# Nanobody edits against a DUF1801 domain-containing protein

The target is a DUF1801 domain-containing protein from Flavobacteriales.

Target sequence: MHILHELILKIMPDAQLWFLDGKNNEGKIISNPNIGYGLLNLHYTGGKTKAFYQIGMSANTGGISLYIMGIKDKAYLAQTFARQLGKANVSGYCIHFKSLKDLNMTVLEEIIRFGSGPK

Starting nanobody, numbered sequentially along the chain: QVQLVESGGGLVQAGGSLRLSCAASGSISGILAMGWYRQAPGKQRELVAAITSDGIISYADSVKGRFTISRDNAKNTVYLQMNSLKPGDTAVYYCNLMKIEGYDPADYWGQGTQVTVSS

The two are predicted to dock like this:
Amino acid sequence: MHILHELILKIMPDAQLWFLDGKNNEGKIISNPNIGYGLLNLHYTGGKTKAFYQIGMSANTGGISLYIMGIKDKAYLAQTFARQLGKANVSGYCIHFKSLKDLNMTVLEEIIRFGSGPK
Amino acid sequence: QVQLVESGGGLVQAGGSLRLSCAASGSISGILAMGWYRQAPGKQRELVAAITSDGIISYADSVKGRFTISRDNAKNTVYLQMNSLKPGDTAVYYCNLMKIEGYDPADYWGQGTQVTVSS
Repeated sequence: MHILHELILKIMPDAQLWFLDGKNNEGKIISNPNIGYGLLNLHYTGGKTKAFYQIGMSANTGGISLYIMGIKDKAYLAQTFARQLGKANVSGYCIHFKSLKDLNMTVLEEIIRFGSGPK
Repeated sequence: QVQLVESGGGLVQAGGSLRLSCAASGSISGILAMGWYRQAPGKQRELVAAITSDGIISYADSVKGRFTISRDNAKNTVYLQMNSLKPGDTAVYYCNLMKIEGYDPADYWGQGTQVTVSS
């Protein structure tokens, strides 16, 4: 977590930070804790939008999830990076892995740079 | 909780067609994207096609021109029209749905439907 956090900040030194404990205004747990980086306007169903992070990460007993939220082409991560990335599960916006040592760090940097681009 | 129910798989001869359906139910607000992945024995699961909430469509290179993804928003259902099927398309096809709850993206997966293309 610490190494990944520092890598993201190196790539996104001026990014807005999000420290999300997963609780709503009433103190109820509604999501996992996340650290978020940057800002975009996320589009979802019903024509709705929400201010959101560009890059997010969370950790649990199953590993680390890295969320690349600004992707328009859901095939892009899998087609461009998945073979080169290492031992990770890649879906449209999410890269899930157990340890950074399982990953090609150069490819991971490229993914983060891609996700930090202009929205 | 989200439930995804796939249908439409089966056995078909090479050159034939199948249409897969995936109906989403349960807690389906906040949908970012829906799509199809496939997994052949001994291989990693790979993206086949996806459609975002704002209508951006992506295909794996191996299926472009043969497969068409579409969505029926009223039924929360996504379809995959598979034409000119080849034995290499043989796999279990999984529906995928990505949504947000608060600031935590989540992936949901169907149980899968078998597609077998005979030579």

Nothing here has been tested experimentally: the structures and all effects on binding are computational predictions.

## 1. Positions 32, 50 and 98

The first mutant has isoleucine in place of Leu32, tyrosine in place of Ala50 and isoleucine in place of Met98. Leu32, in CDR1, rests against target Leu42, Tyr44 and Tyr93; Ala50, in CDR2, against target Lys74; and Met98, in CDR3, against target Tyr93. Predicted affinity falls sharply, and the starting nanobody remains the working design. No reliable binding arrangement emerges. Altered branching or tyrosine's bulk might spoil the fit, but the edits cannot be separated.

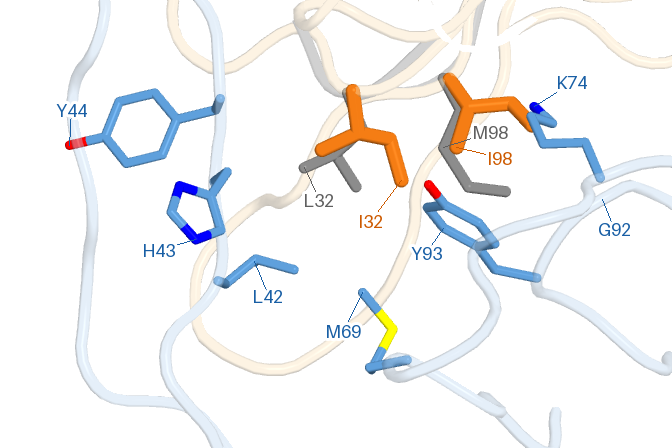
Isoleucines in place of Leu32 and Met98 are overlaid on the earlier pose near target Leu42, Tyr44 and Tyr93, with old side chains gray, new ones orange and target residues blue. Here and below, any dashes link polar atoms that lie close in one sampled model; the text goes by what most predictions agree on, which may be fewer bonds.

## 2. Positions 32 and 105

This mutant carries proline in place of Leu32 and glycine in place of Pro105, a CDR3 residue lying against target Tyr67 and Met69. The calculation strongly disfavors the pair, which is dropped. The model cannot dock the mutant with confidence. Both edits remove nonpolar surface and change backbone flexibility, so either could be responsible.

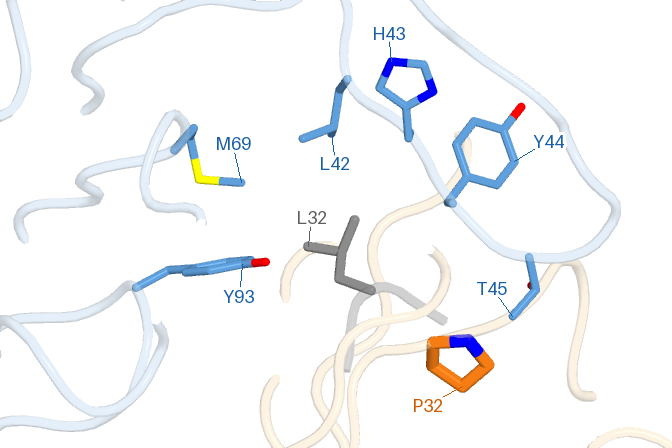
Proline in place of Leu32 is overlaid on the earlier pose beside target Leu42, Tyr44 and Tyr93.

## 3. Position 54

Glutamate is tried in place of Asp54, which only grazes target His43 from CDR2. Predicted affinity is essentially unchanged, and the edit is not kept. The longer side chain settles against His43, and framework Asp61 gains a backbone hydrogen bond to target Gln79, but these contacts apparently add little.

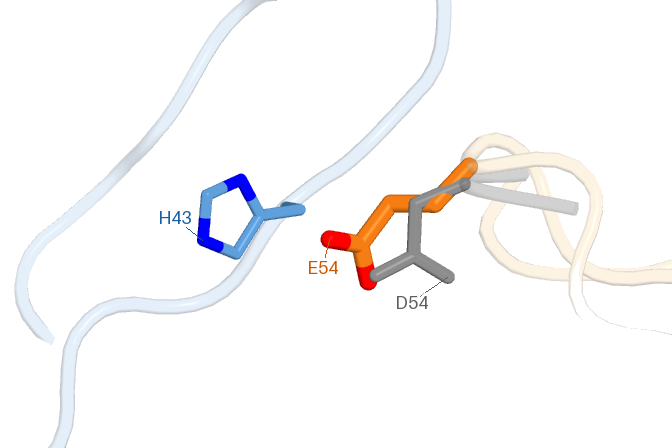
Glutamate in place of Asp54 is shown with target His43.

## 4. Positions 56, 58 and 105

The edits are phenylalanine in place of Ile56, aspartate in place of Ser58 and leucine in place of Pro105. In CDR2, Ile56 touches target Lys72, while Ser58 hydrogen-bonds to target Asp73 and the backbone of Lys74. The combination is predicted to destabilize the complex severely and is discarded. With no dependable structure to inspect, repulsion between the new aspartate and target Asp73 is only one possible cause.

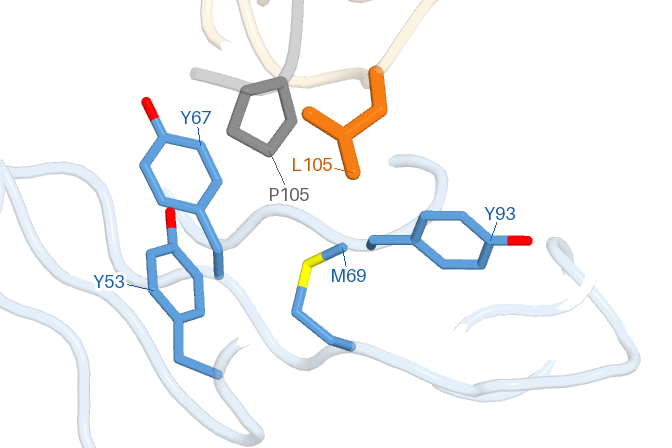
Leucine in place of Pro105 is shown near target Tyr67, Met69 and Tyr93.

## 5. Position 58

Here the sole edit is leucine in place of Ser58, the hydrogen-bonding partner of target Asp73 and Lys74. It is expected to reduce affinity greatly, so serine stays. Although the mutant's placement is uncertain, leucine has no hydroxyl and is much larger, which suggests that this site needs a small polar side chain.

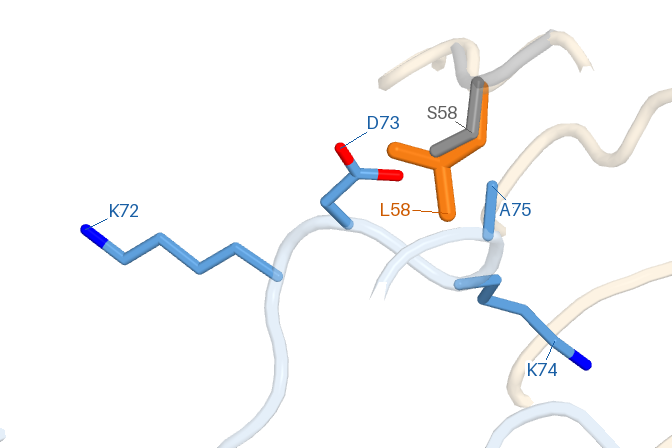
Leucine in place of Ser58 is overlaid on the earlier pose beside target Lys72, Asp73, Lys74 and Ala75.

## 6. Position 33

This mutant has aspartate in place of Ala33, a CDR1 residue that scarcely reaches target Lys74. The calculation favors it, and it becomes the working design. Asp33 forms a salt bridge with Lys74 and a hydrogen bond to target Tyr93. Nanobody Asn96 also gains a hydrogen bond to Lys74, while Thr52 loses its contact there. The benefit probably comes from engaging side chains that alanine is too short to reach well.

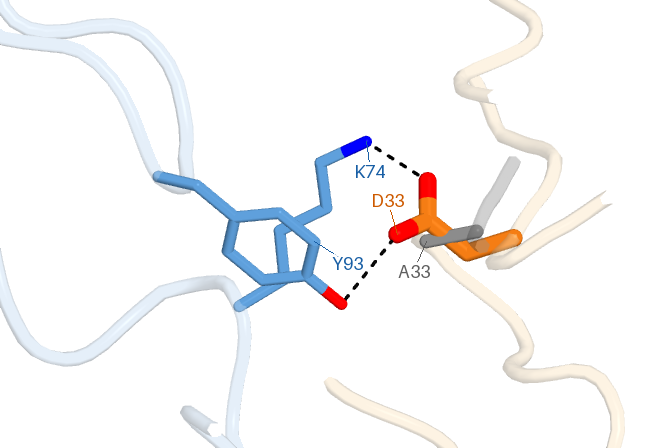
Aspartate in place of Ala33 is shown with target Lys74 and Tyr93.

## 7. Positions 32, 100 and 105

The mutant combines phenylalanine in place of Leu32, leucine in place of Ile100 and glycine in place of Pro105. Leu32 and Ile100 share target Leu42 and Tyr44, Ile100 also meets target Phe52, and Pro105 covers target Tyr67 and Met69. Predicted affinity falls steeply, and none of the edits is retained. No trustworthy complex is obtained. The nonpolar surface may be sensitive to shape, although a loosened CDR3 could equally be the cause.

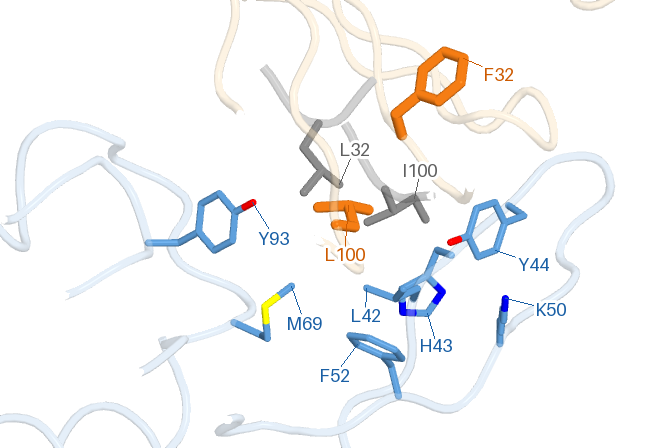
Leucine in place of Ile100 and phenylalanine in place of Leu32 are shown near target Leu42, Tyr44, Phe52 and Tyr93.

## 8. Position 106

Next comes leucine in place of Ala106, a CDR3 residue with no lasting contact with the target. The calculation is indifferent, leaving the working design as it is. Leucine finds no steady partner either, which probably explains the neutral result.

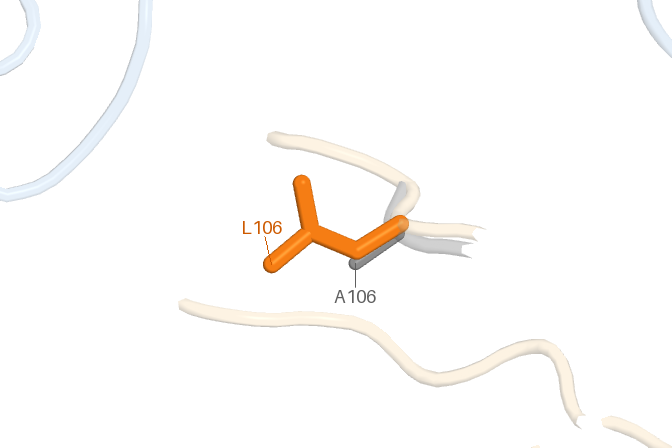
Leucine in place of Ala106 is shown with no target residue close enough to draw.

## 9. Positions 33, 98 and 102

This mutant has methionine in place of Asp33, isoleucine in place of Met98 and asparagine in place of Gly102. Asp33 engages target Lys74 and Tyr93, Met98 touches the same tyrosine, and the Gly102 backbone hydrogen-bonds to target Lys50. The set is heavily disfavored by the calculation and is rejected. The model finds no convincing way to seat it. Disturbing both of these neighbors of Tyr93 may be costly, but no edit is isolated.

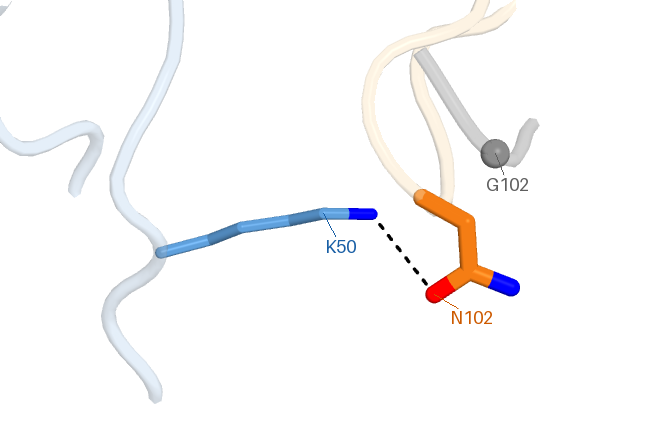
Asparagine in place of Gly102 is shown with target Lys50.

## 10. Positions 33 and 102

The edits are tyrosine in place of Asp33, which pairs with target Lys74, and alanine in place of Gly102, which bonds to target Lys50. Predicted affinity holds about level, and the working design stands. Tyr33 lies against target Lys74 and Tyr93, while Ala102 trades the Lys50 bond for contact with target Ile30. Nanobody Pro105 and Asp107 gain contacts with Tyr93 as Leu32 loses its own. The salt bridge thus seems replaceable in this combination, perhaps by aromatic packing.

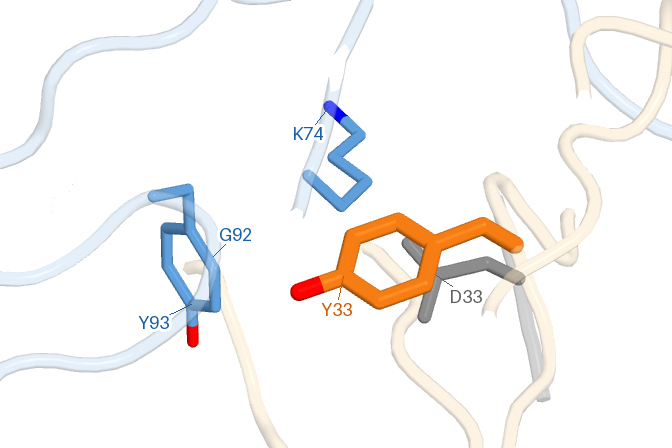
Tyrosine in place of Asp33 is shown with target Lys74, Gly92 and Tyr93.

## 11. Position 54

Leucine is tested in place of Asp54, at the margin of target His43. It is expected to leave affinity much the same and is not adopted. Leucine makes fuller contact with the histidine, while small gains and losses appear in CDR1 and CDR3. Together with the glutamate mutant, this suggests a tolerant position where packing alone adds little.

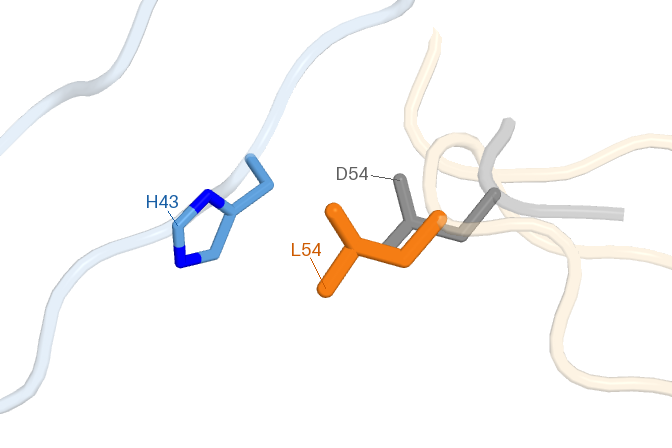
Leucine in place of Asp54 is shown with target His43.

## 12. Positions 30, 31 and 58

This mutant carries glutamate in place of Gly30, lysine in place of Ile31 and threonine in place of Ser58. Gly30 skims target Tyr44 and Thr45, Ile31 lies against Thr45 and bonds to it through the backbone, and Ser58 bonds to target Asp73 and Lys74. A large loss of affinity is predicted, and the edits are set aside. No secure arrangement is modelled. The new charges could disturb the backbone pairing, or threonine could fit poorly at the serine site.

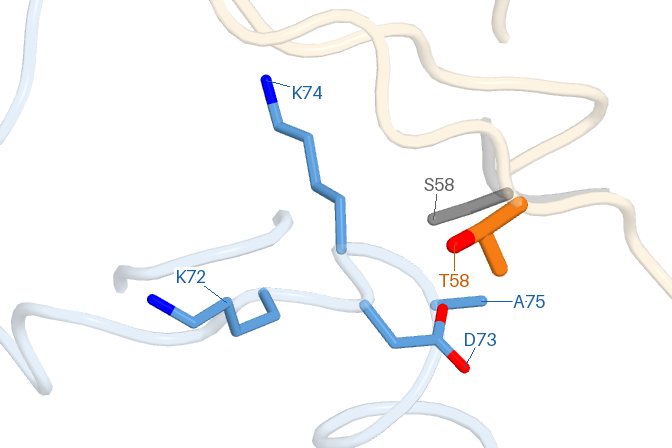
Threonine in place of Ser58 is overlaid on the earlier pose beside target Asp73 and Lys74.

## 13. Position 53

The edit is tyrosine in place of Ser53, which sits in CDR2 against target Tyr44 and Thr45. The predicted stability of the complex hardly moves, so serine is retained. The ring keeps both contacts and also lies against target His43. There seems to be room for bulk here, but little reward for it.

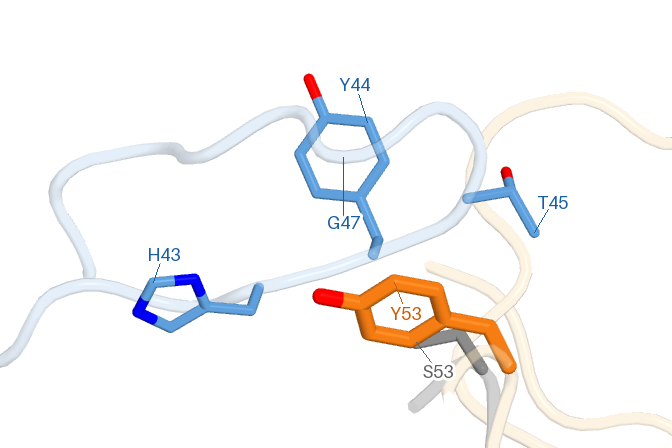
Tyrosine in place of Ser53 is shown with target His43, Tyr44 and Thr45.

## 14. Positions 56, 104 and 105

This mutant has arginine in place of Ile56, asparagine in place of Asp104 and leucine in place of Pro105. The old residues touch, respectively, target Lys72, target Ser31, and target Tyr67 and Met69. The edits are predicted to stabilize the complex, and all enter the working design.

Arg56 hydrogen-bonds to the backbone of target Lys72, and Asn104 to target Ser31 and Asn34. Leu105 keeps proline's partners and also reaches target Phe52, while framework Asp61 engages target Gln79. Added hydrogen bonding and broader nonpolar coverage could both help, though no edit can be credited alone. Leucine at 105 is evidently acceptable in this setting, which points suspicion in mutant 4 toward its CDR2 edits.

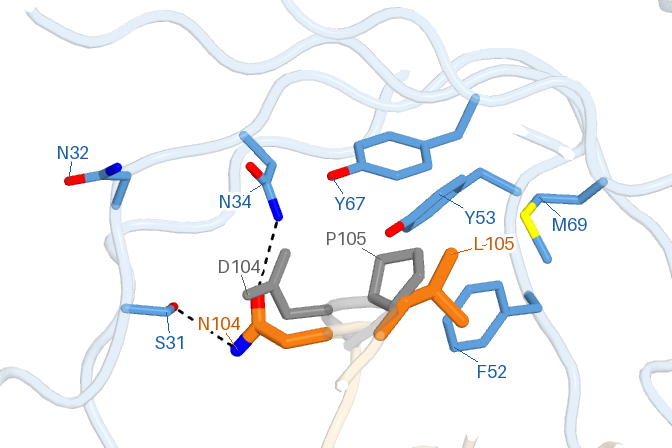
Asparagine in place of Asp104 and leucine in place of Pro105 are shown with target Ser31, Asn34, Phe52, Tyr67 and Met69.

## 15. Positions 52, 58 and 104

The edits are valine in place of Thr52, lysine in place of Ser58 and isoleucine in place of Asn104. Thr52 brushes target Tyr93, Ser58 bonds to target Asp73 and Lys74, and Asn104 bonds to target Ser31 and Asn34. Predicted affinity falls markedly, and the mutant is abandoned. Val52 makes no stable contact, Lys58 scarcely meets Asp73 despite its opposite charge, and Ile104 merely rests on target Ile30 and Ser31. The lost hydrogen bonds, including those of nanobody Gly30 and Arg56, plausibly explain the decline.

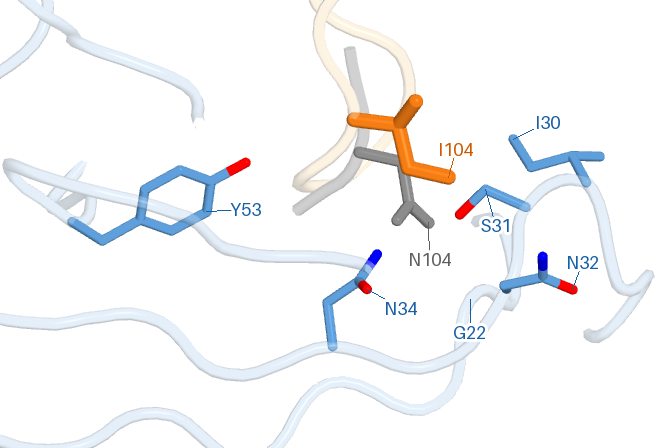
Isoleucine in place of Asn104 is shown near target Ile30, Ser31 and Asn34.

## 16. Position 58

Threonine in place of Ser58 is now the only edit, at the site bonded to target Asp73 and Lys74. The calculation strongly disfavors it, and serine is kept. Thr58 makes only glancing contact with target Asp73, Lys74 and Ala75, and the hydrogen bonds vanish. Nanobody Ala50 also loses contact with target Lys74, and Asp61 with target Gln79. Because the hydroxyl is preserved, the extra methyl group probably obstructs a close approach, consistent with every larger residue tried here.

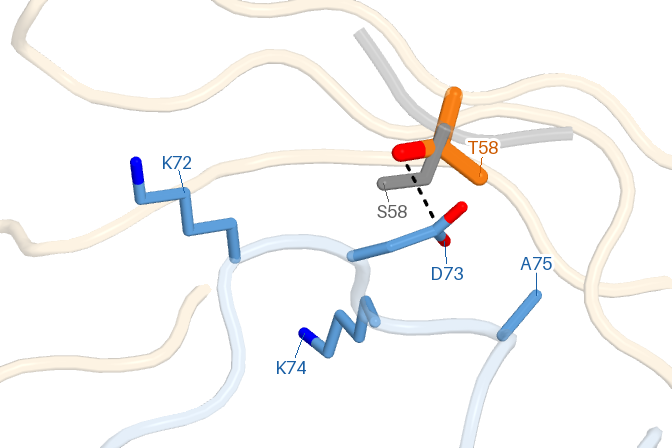
Threonine in place of Ser58 is shown with target Asp73, Lys74 and Ala75.

## 17. Positions 54 and 106

This mutant pairs glutamate in place of Asp54, which lightly touches target His43, with leucine in place of Ala106, which has no regular partner. The pair is expected to enhance affinity and is carried forward. Glu54 lies against His43 and hydrogen-bonds to it, while Leu106 and Asn104 both meet target Ile30. Each edit was neutral alone in an earlier design, so the benefit may depend on their combination or on the intervening edits, which could bring Leu106 within reach of the target.

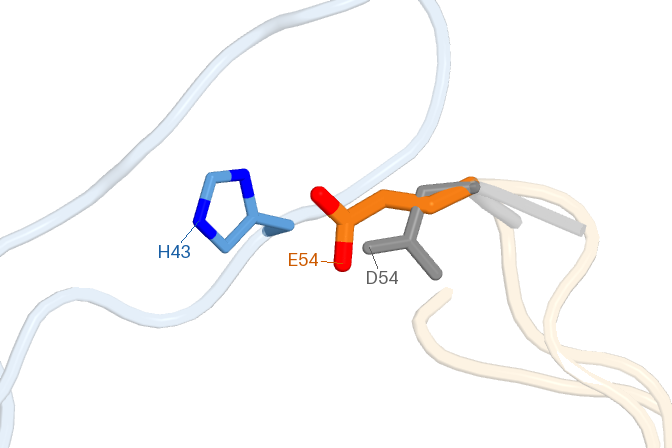
Glutamate in place of Asp54 is shown with target His43.

## The final design and the target's preferences

Mutant 17 is the best design overall, with a confidently modelled interface and a predicted affinity far above that of the start. It carries Asp33, Glu54, Arg56, Asn104, Leu105 and Leu106.

Final sequence: QVQLVESGGGLVQAGGSLRLSCAASGSISGILDMGWYRQAPGKQRELVAAITSEGRISYADSVKGRFTISRDNAKNTVYLQMNSLKPGDTAVYYCNLMKIEGYNLLDYWGQGTQVTVSS

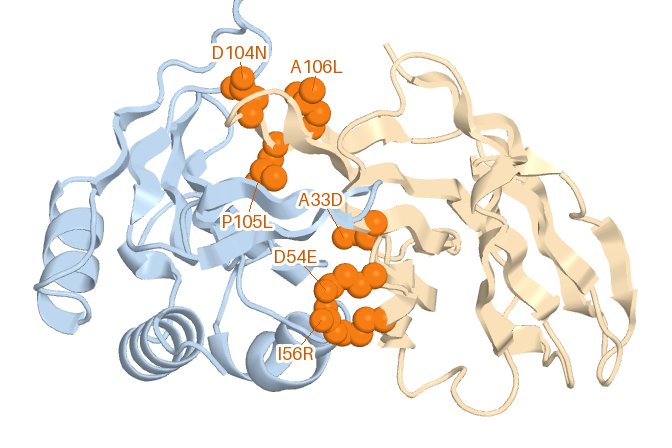
The final complex is shown with the target pale blue, the nanobody pale orange and the side chains that differ from the start as orange spheres.

The predictions most clearly favor serine at nanobody position 58, where a small hydroxyl-bearing side chain bonds to target Asp73 and Lys74. They also favor a residue at 33 that reaches target Lys74 and Tyr93: aspartate improves on alanine, and tyrosine roughly matches aspartate when accompanied by Ala102.

Nonpolar and aromatic side chains carry much of the remaining modelled interface. Leu32 covers target Leu42 and Tyr44; Met98 meets target Tyr93; Ile100, Tyr103 and Leu105 surround target Phe52; and Leu106 reaches target Ile30. Around them, the calculation favors hydrogen-bonding residues at 54, 56 and 104, though only in combinations, while the backbone of Gly30 and Ile31 holds target Thr45. Positions 53 and 54 appear tolerant of larger side chains.

The predictions argue against anything larger than serine at 58, even threonine. They also counsel caution in replacing Leu32, Met98 or Ile100, adding bulk at 50, placing charges at 30 and 31, or putting glycine at 105, although these edits are disfavored only in groups and their individual costs remain unknown.